The target was the type I-E CRISPR-associated protein Cse2/CasB from Bacillota.

Target sequence: MNKRQQVKTFVGRKLTRFERNKENGSGKAELAALRRGVGRRPGELPELTGTFLNEMPEELMGHTDAPSSAEWAVYTALTLYALHQQGQNQPMHLEGQKLGTAIRYLMPSGMPEDNPPILARFNQMAASADIAELAQHLRGIVTLLRANSIPLDYIDLADDLYRYQFEDNRNSLRLKWGRDFYRTPLNETDSKNNTEH

Starting nanobody, numbered sequentially along the chain: EVQLVESGGGLVQPGRSLTLSCAASGFDFSSYIMGWYRQAPGKQRELVAAIVNKFTLYADSVKGRFTISRDNAKNSIYLQMNSLRPEDTALYYCAASRGAGEEDRYWGQGTQVTVSS

The predicted pose of the binder on its target:
């Protein structure tokens, strides 16, 4: 199993455990600790070490005092998930809801160019210089997703976070995000969702 | 107890349409991700469509042809299947989930859709 698949599988198992346990005392405490980890680097908070490293495949673990690309991806995905799920009655992890599509749902109807604040957030995220900067921009985006109860695929996000750390992947990731951001028209989605009323 | 009851399957010719229904009971319907999965003979069960709140998603193979919807007053979801193809032949399952884990997912018994060429 290649490292991308290992990251996705590991994050999926962690999310399953968190969602199962989110209403019990220890599960709530673990999610609260993950939320405190948002904006920090892997390893900075000792209470999170077990949360993101326990059962991690050895191939994903780092060999230096710097976190590995996989450790960064797992840490960032899990802390952002905990932030996103806070105060939500419905699951905020939804397999298939890609990042570009989720950001699209933050806009009123119309094209991204008609929504300068959301377009600016998308462009700032896509122009991130490194994983720490990307995580910072994603924190702002996830806060908005939470406020609007818009779900996101955190397994796919973890894969994006892993890939972004390799410069050869950045152009294809920006294209992936952009295609989803521009492809999903709000008027069509709103029509489908309005049948819930 | 949780129940998911599918209906609306059948035999149809390619290019035709079919609507599947799933009636749910035994849980807080509005707080669950609802979805349709399908399993063709010899293949793994795969997601076809999901809906949570007002947000929908689709497998690439069905985008533009299938539409999921939900009616919270009837505790039901629907799958409108247009432009059916032989490769859509499968047992279609209704599913309900509060999370990412398959052990937390509830399944119906399935309804057969057969698209004969």
């Amino acid at each position: 199993m290649n490292k991308r698949q290992q990251v996705k599988t590991f994050v999926g198992r962690k999310l399953t455990r968190f969602e199962r346990n989110k209403e019990n005392g220890s599960g709530k405490a673990e999610l609260a600790a993950l939320r405190r980890g948002v904006g920090r680097r892997p390893g900075e908070l000792p209470e999170l070490t077990g949360t993101f490293l326990n059962e991690m495949p050895e191939e994903l673990m780092g060999h230096t005092d710097a976190p590995s690309s996989a450790e960064w991806a797992v840490y960032t995905a899990l802390t952002l998930y905990a932030l996103h799920q806070q105060g939500q009655n419905q699951p905020m992890h939804l397999e298939g809801q890609k990042l570009g599509t989720a950001i699209r749902y933050l806009m009123p109807s119309g094209m991204p160019e008609d929504n300068p604040p959301i377009l600016a957030r998308f462009n700032q995220m896509a122009a991130s210089a490194d994983i720490a900067e990307l995580a910072q921009h994603l924190r702002g985006i996830v806060t908005l997703l939470r406020a609007n109860s818009i779900p996101l695929d955190y397994i796919d996000l973890a894969d994006d976070l892993y890939r972004y750390q390799f410069e050869d992947n950045r152009n294809s990731l920006r294209l992936k995000w952009g295609r989803d951001f521009y492809r999903t028209p709000l008027n069509e989605t709103d029509s489908k969702n309005n049948t819930e009323h | 107890e949780v129940q998911l009851v599918e209906s609306g399957g059948g035999l149809v010719q390619p290019g035709r349409s079919l609507t599947l229904s799933c009636a749910a009971s035994g849980f807080d319907f509005s707080s669950y991700i609802m979805g349709w999965y399908r399993q063709a003979p010899g293949k793994q069960r795969e997601l076809v469509a999901a809906i949570v709140n007002k947000f929908t998603l689709y497998a690439d193979s069905v985008k533009g042809r299938f539409t999921i919807s939900r009616d919270n007053a009837k505790n039901s979801i629907y799958l409108q299947m247009n432009s059916l193809r032989p490769e859509d032949t499968a047992l279609y399952y209704c599913a309900a989930s509060r999370g990412a884990g398959e052990e937390d997912r509830y399944w119906g018994q399935g309804t057969q859709v057969t698209v004969s060429s």

All structures and outcomes here were computed, and none was tested experimentally.

## Mutant 1: S30N+A100S

In the starting binder, Ser30 in CDR1 made a backbone hydrogen bond to target Gln90, and Ala100 in CDR3 rested against target Leu15. For this binder, S30N+A100S was predicted to help binding, and the mutant became the baseline. Asn30 kept the hydrogen bond, while Ser100 bonded through its backbone to target Glu19 and contacted Glu95. These new contacts may have helped, but neither edit was tested alone.

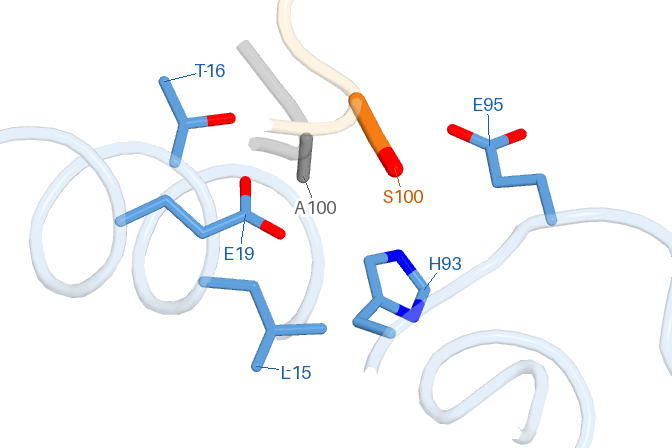
A100S is shown with the old side chain gray, the new one orange, and target residues including Leu15, Glu19 and Glu95 blue. These views use one predicted model apiece and draw its polar contacts as dashes; the text goes by what most predictions agree on, which may be fewer bonds.

## Mutant 2: K54L

Binder Lys54 in CDR2 lay against target Asn193. K54L was predicted to be unfavorable for binding and was dropped. Leu54 only grazed target Asp190, and the binder shifted. This polar stretch probably suited lysine better than a hydrophobic side chain.

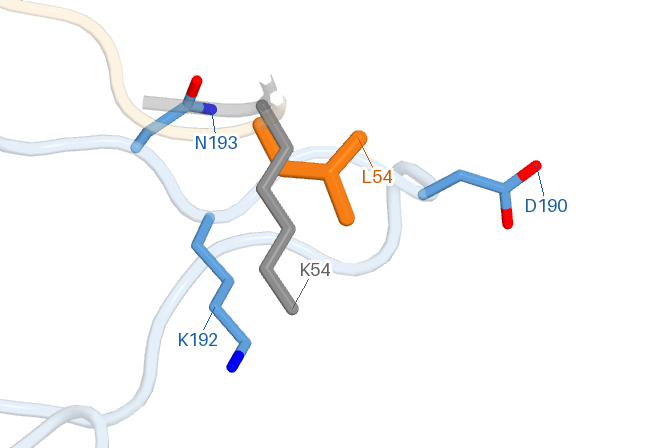
K54L is shown with target Asp190, Lys192 and Asn193.

## Mutant 3: F55L

Binder Phe55 in CDR2 nestled among target Tyr105, Ser149, Ile150 and Pro151. The F55L mutant was expected to bind much more weakly than the baseline, so Phe55 stayed. Of those partners, Leu55 retained only Tyr105 and Ile150, and the binder moved. The broad aromatic ring likely fitted this largely hydrophobic patch in a way that a branched side chain could not.

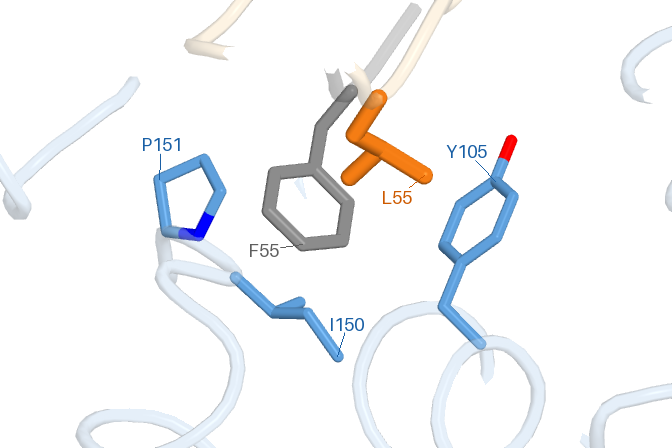
F55L is shown with target Tyr105, Ile150 and Pro151, the old binder overlaid on the new pose.

## Mutant 4: L57R+G99K

Binder Leu57 in CDR2 contacted target Leu94, and Gly99 in CDR3 brushed target Glu19. With L57R+G99K, predicted affinity fell sharply, and the baseline stood. The mutant could not be placed reliably on the target. A charge beside Leu94 or crowding at binder position 99 could have been responsible.

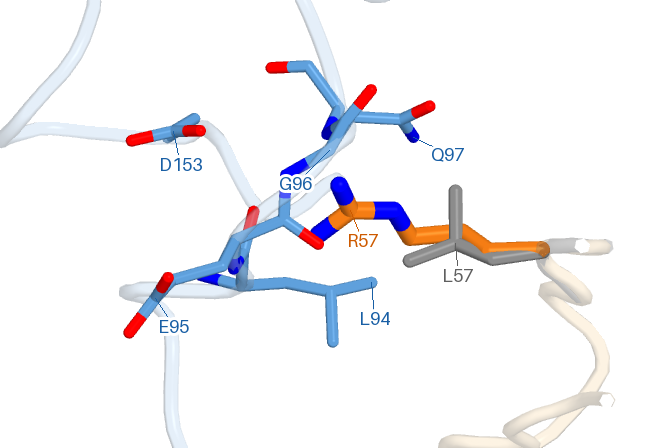
L57R is overlaid on the earlier pose, near target Leu94, Glu95 and Gly96.

## Mutant 5: V52L

Binder Val52 in CDR2 sat against target Gln90 and Leu94. For this binder, V52L was predicted to help binding greatly, and it joined the baseline. Leu52 kept both partners and also reached target Pro91 and Pro151. The pose adjusted, and binder Ser100 gained a hydrogen bond to target Glu19. The longer hydrophobic side chain probably filled space that valine had left open.

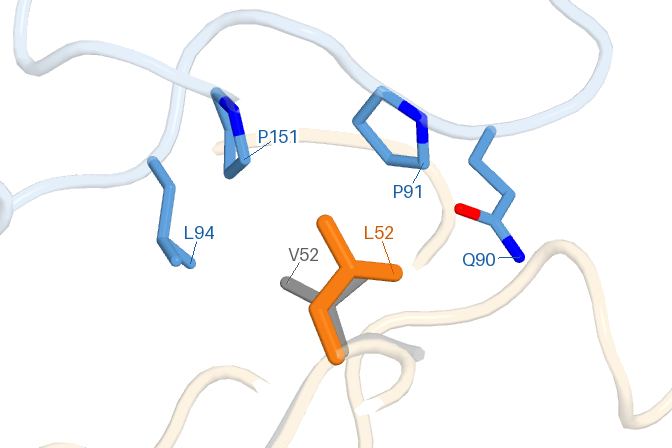
V52L is shown with target Gln90, Pro91, Leu94 and Pro151.

## Mutant 6: R98K

Binder Arg98 in CDR3 formed a salt bridge with target Glu23 but also lay near the target's positively charged Lys22. R98K was computed to be neutral for binding and was not adopted. Lys98 merely skimmed target Pro91. Losing an attraction and a repulsion together may have left the balance unchanged.

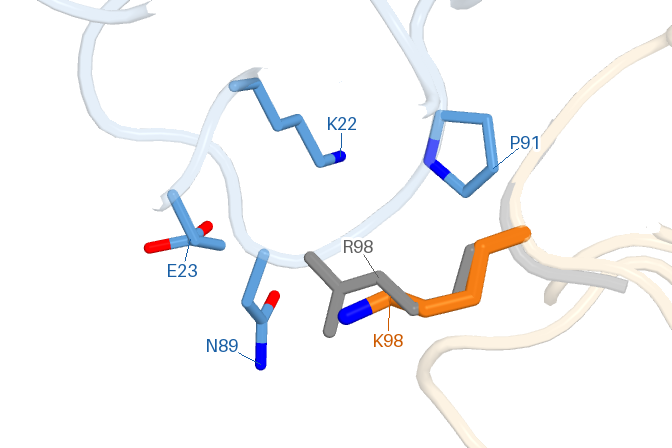
R98K is shown with target Lys22, Glu23 and Pro91.

## Mutant 7: F55L+R98G

Binder Phe55 contacted target Tyr105, Ile150 and Pro151, while binder Arg98 paired with target Glu23. The F55L+R98G mutant was expected to bind far more weakly than the baseline and was set aside. No dependable pose emerged. F55L had already been costly alone, so the glycine's contribution remained unclear.

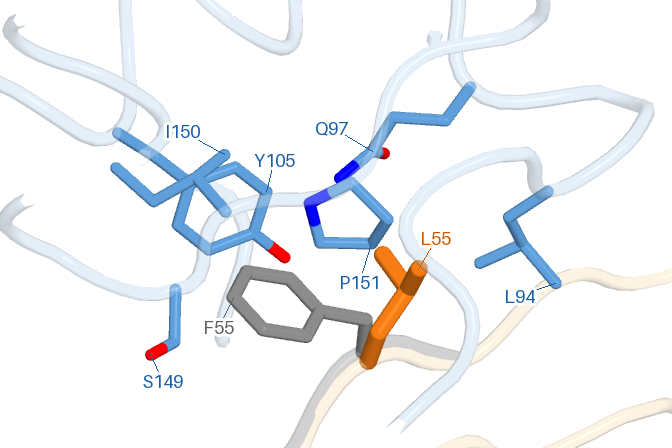
F55L is overlaid on the earlier pose, near target Tyr105, Ile150 and Pro151.

## Mutant 8: S31M+L57P

Binder Ser31 in CDR1 lightly touched target Asn89, Gln90 and Pro91, and binder Leu57 lay on target Leu94 and Gly96. With S31M+L57P, predicted affinity rose, and both edits entered the baseline. Met31 only brushed Asn89, and Pro57 kept leucine's partners.

The binder also repositioned, bringing its framework residues Tyr37 and Leu47 against target Glu95, with a hydrogen bond from Tyr37. Binder Asn30 lost its bond to target Gln90, and binder Leu52 left target Gln90 and Pro151. The framework contacts may have outweighed these losses, though neither edit could be credited alone.

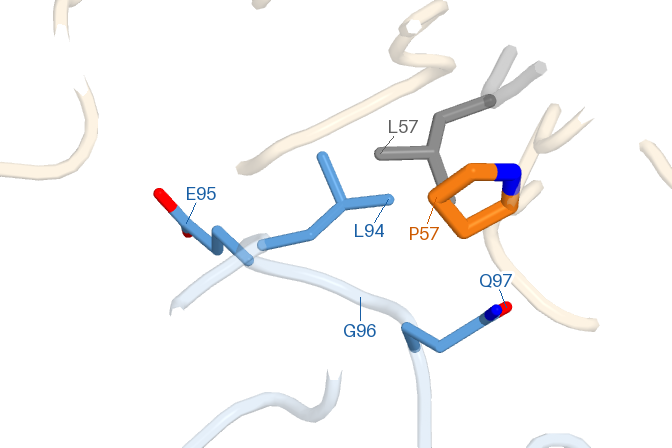
L57P is shown with target Leu94, Glu95 and Gly96.

## Mutant 9: D104N

Binder Asp104 in CDR3 contacted target Thr16 and formed a salt bridge with Arg20 on the same helix. For this binder, D104N was predicted to hinder binding severely, so Asp104 stayed. Asn104 scarcely reached either partner, and binder Arg98 lost the salt bridge it now made with target Glu19. Because asparagine is close to aspartate in size but neutral, the negative charge was probably what mattered.

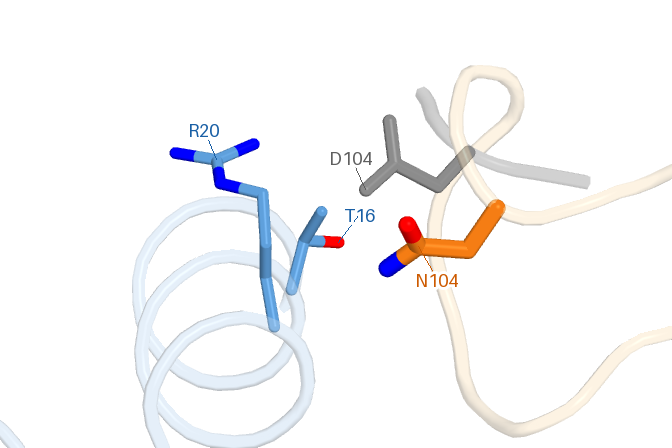
D104N is shown with target Thr16 and Arg20.

## Mutant 10: S100Y+E102R

In the binder's CDR3, Ser100 rested on target Thr16 and Glu19, and Glu102 grazed target Thr16. S100Y+E102R was predicted to be strongly unfavorable for binding and was discarded. Its placement was too uncertain to assign contacts. Tyrosine may have crowded the helix, or the added positive charge may have been repelled by the target's arginines.

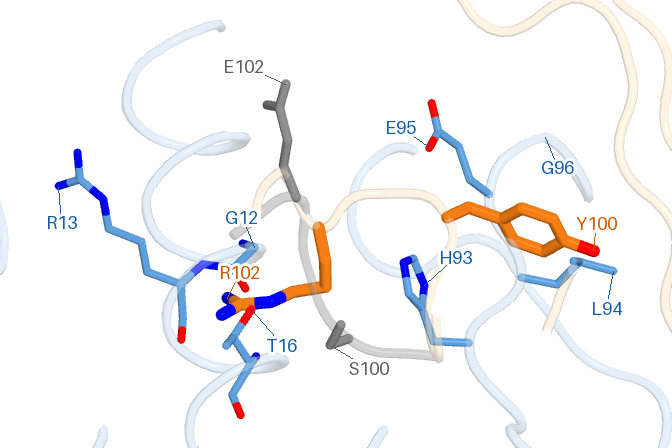
S100Y+E102R is overlaid on the earlier pose, near target Arg13, Thr16 and Glu95.

## Mutant 11: A50G

Binder Ala50 in CDR2 made only glancing contact with target Leu94 and Glu95. The A50G mutant was expected to bind about as tightly as the baseline, which was retained. Gly50 had no consistent partner, suggesting that the methyl group had contributed little.

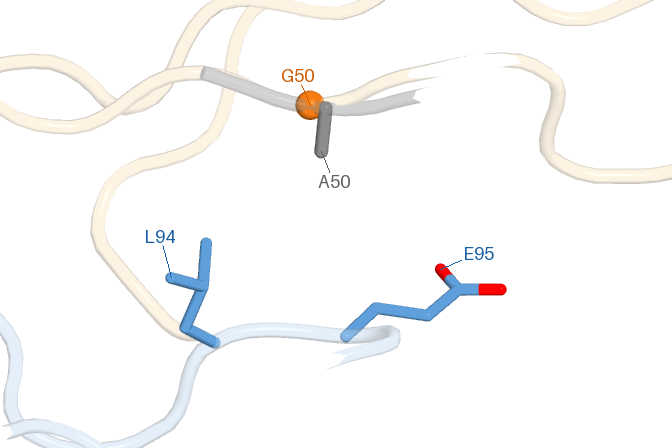
A50G is shown with target Leu94 and Glu95.

## Mutant 12: P57Q+G99H

Binder Pro57 sat on target Leu94 and Gly96, and binder Gly99 skimmed target Pro91 and His93. With P57Q+G99H, modelled affinity fell steeply, and neither edit was kept. Gln57 contacted target Gly96 and hydrogen-bonded to Gln97, while His99 met target Thr16 and Glu19. However, the binder shifted, and its Tyr37 and Leu47 left target Glu95. The new contacts apparently could not replace those lost.

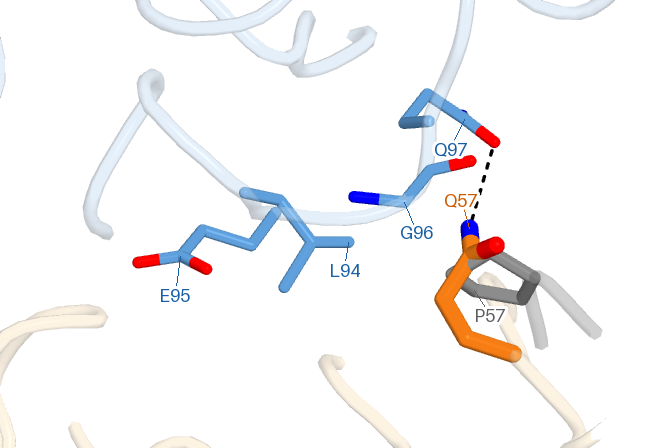
P57Q is shown with target Leu94, Gly96 and Gln97.

## Mutant 13: F55V+P57K

Binder Phe55 lay against target Tyr105, Ile150 and Pro151, and binder Pro57 against target Leu94 and Gly96. For this binder, F55V+P57K was predicted to hinder binding greatly, leaving the baseline unchanged. No reliable arrangement was found, perhaps because two neighboring nonpolar contacts were disturbed at once.

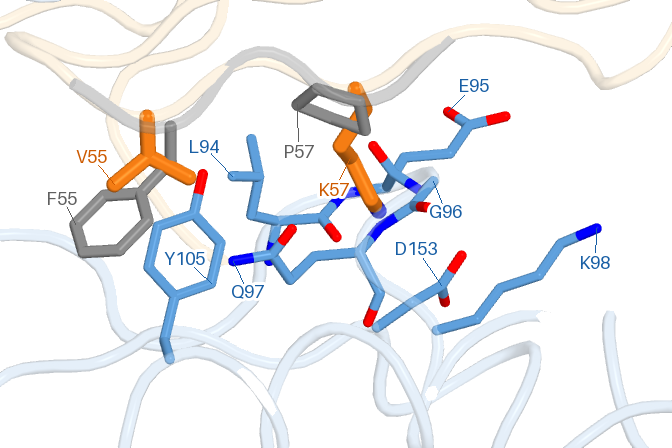
F55V+P57K is overlaid on the earlier pose, near target Leu94, Gly96 and Tyr105.

## Mutant 14: I33T+R98S

Binder Ile33 in CDR1 contacted target Pro91 and Leu94, while binder Arg98 formed its salt bridge with target Glu19. I33T+R98S was computed to be unfavorable for binding and was dropped. Thr33 kept only Leu94, and Ser98 hardly reached Glu19. Reduced hydrophobic contact, the missing salt bridge or both could have explained the decline.

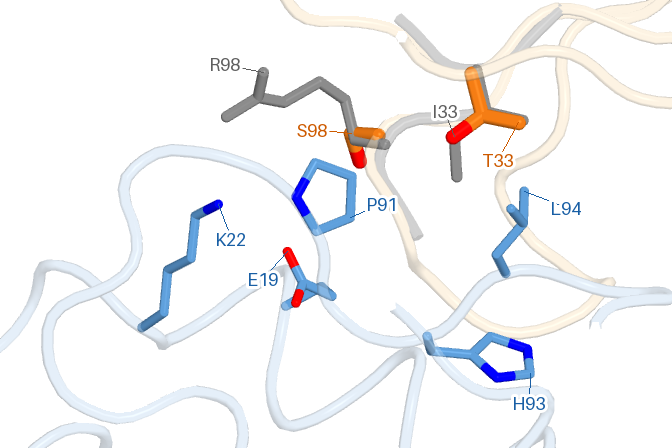
I33T+R98S is shown with target Glu19, Pro91 and Leu94.

## Mutant 15: F55L+E103Y

Binder Phe55 occupied the patch around target Tyr105, and Glu103 in CDR3 formed salt bridges with target Arg13 and Arg20. The F55L+E103Y mutant was expected to bind much more weakly than the baseline and was not kept. Leu55 traded target Ile150 for Leu94, and Tyr103 leaned on Arg13 with neither salt bridge. Losing the charge plausibly hurt, but F55L alone might have accounted for the result.

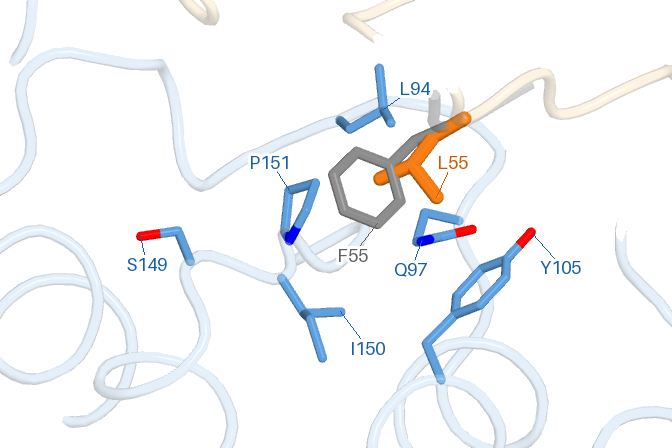
F55L is shown with target Leu94, Tyr105, Ile150 and Pro151.

## Mutant 16: P57K+R98S

Binder Pro57 touched target Leu94 and Gly96, and binder Arg98 paired with target Glu19. With P57K+R98S, predicted affinity dropped sharply, and the baseline held. As in the earlier mutants with a positive charge at binder position 57, the pose was uncertain. That suggested a poor match to the target loop, although a second edit was always present.

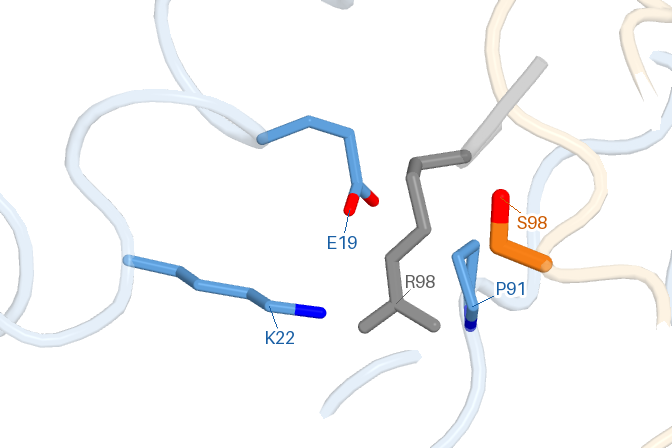
R98S is shown with target Glu19, Lys22 and Pro91.

## Mutant 17: L52P+F55L

Binder Leu52 rested on target Leu94, and binder Phe55 on target Tyr105, Ile150 and Pro151. L52P+F55L was predicted to be highly unfavorable for binding and was discarded. The complex could not be modelled with confidence. Proline restricts the backbone and may have distorted CDR2, compounding the loss of the aromatic ring.

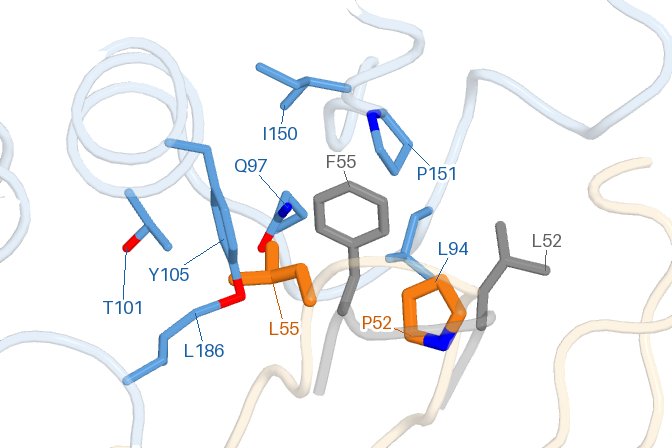
L52P+F55L is overlaid on the earlier pose, near target Leu94, Tyr105 and Pro151.

## Mutant 18: F55V+S100A

Binder Phe55 contacted target Tyr105, Ile150 and Pro151, while binder Ser100 touched target Thr16 and Glu19. For this binder, F55V+S100A was predicted to hinder binding and was not adopted. In a shifted pose, Val55 lost Ile150 but gained target Leu94 and Gln97, and Ala100 met target Leu15 and made a backbone hydrogen bond to Glu19. The decline was milder than with F55L, so side-chain size alone did not explain it. The rearrangement may have partly compensated for the missing ring.

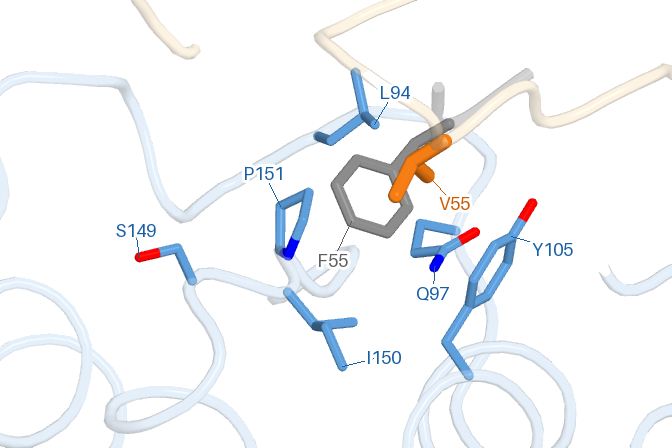
F55V is shown with target Leu94, Gln97, Tyr105 and Pro151.

## The resulting design

Mutant 8 was the best overall, carrying S30N+S31M+V52L+L57P+A100S. It was predicted to bind far better than the start, with a confidently modelled interface.

Final sequence: EVQLVESGGGLVQPGRSLTLSCAASGFDFNMYIMGWYRQAPGKQRELVAAILNKFTPYADSVKGRFTISRDNAKNSIYLQMNSLRPEDTALYYCAASRGSGEEDRYWGQGTQVTVSS

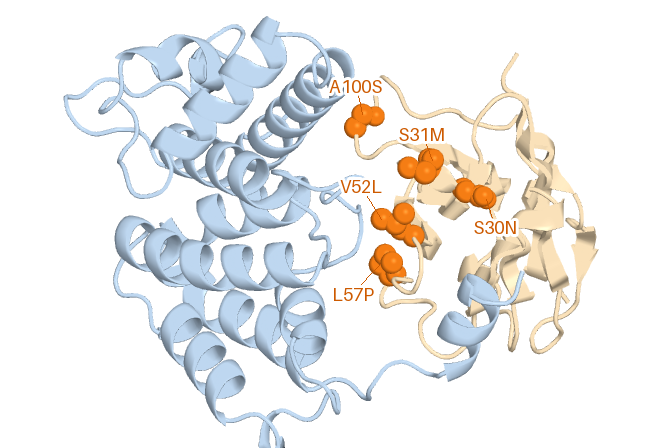
The final complex is shown with the target pale blue, the binder pale orange, and side chains that differ from the start as orange spheres.

The predictions favored a hydrophobic binder surface against target Pro91, Leu94, Tyr105, Ile150 and Pro151. That meant an aromatic Phe55 and a leucine at position 52, the only edit shown to help alone, supported by nonpolar Ile33 and Pro57. Against the target helix they favored complementary charges: binder Asp104 with target Arg20 most clearly, and less certainly Glu103 with target Arg13 and Arg20, and Arg98 with target Glu19. Binder Tyr37, Leu47 and Arg105 added contacts around target Glu95.

They argued against replacing the binder's Phe55 ring with a smaller aliphatic group or neutralizing its Asp104. On the weaker evidence of paired edits, they also favored keeping binder positions 99 and 100 small and avoiding long polar or positively charged side chains at position 57.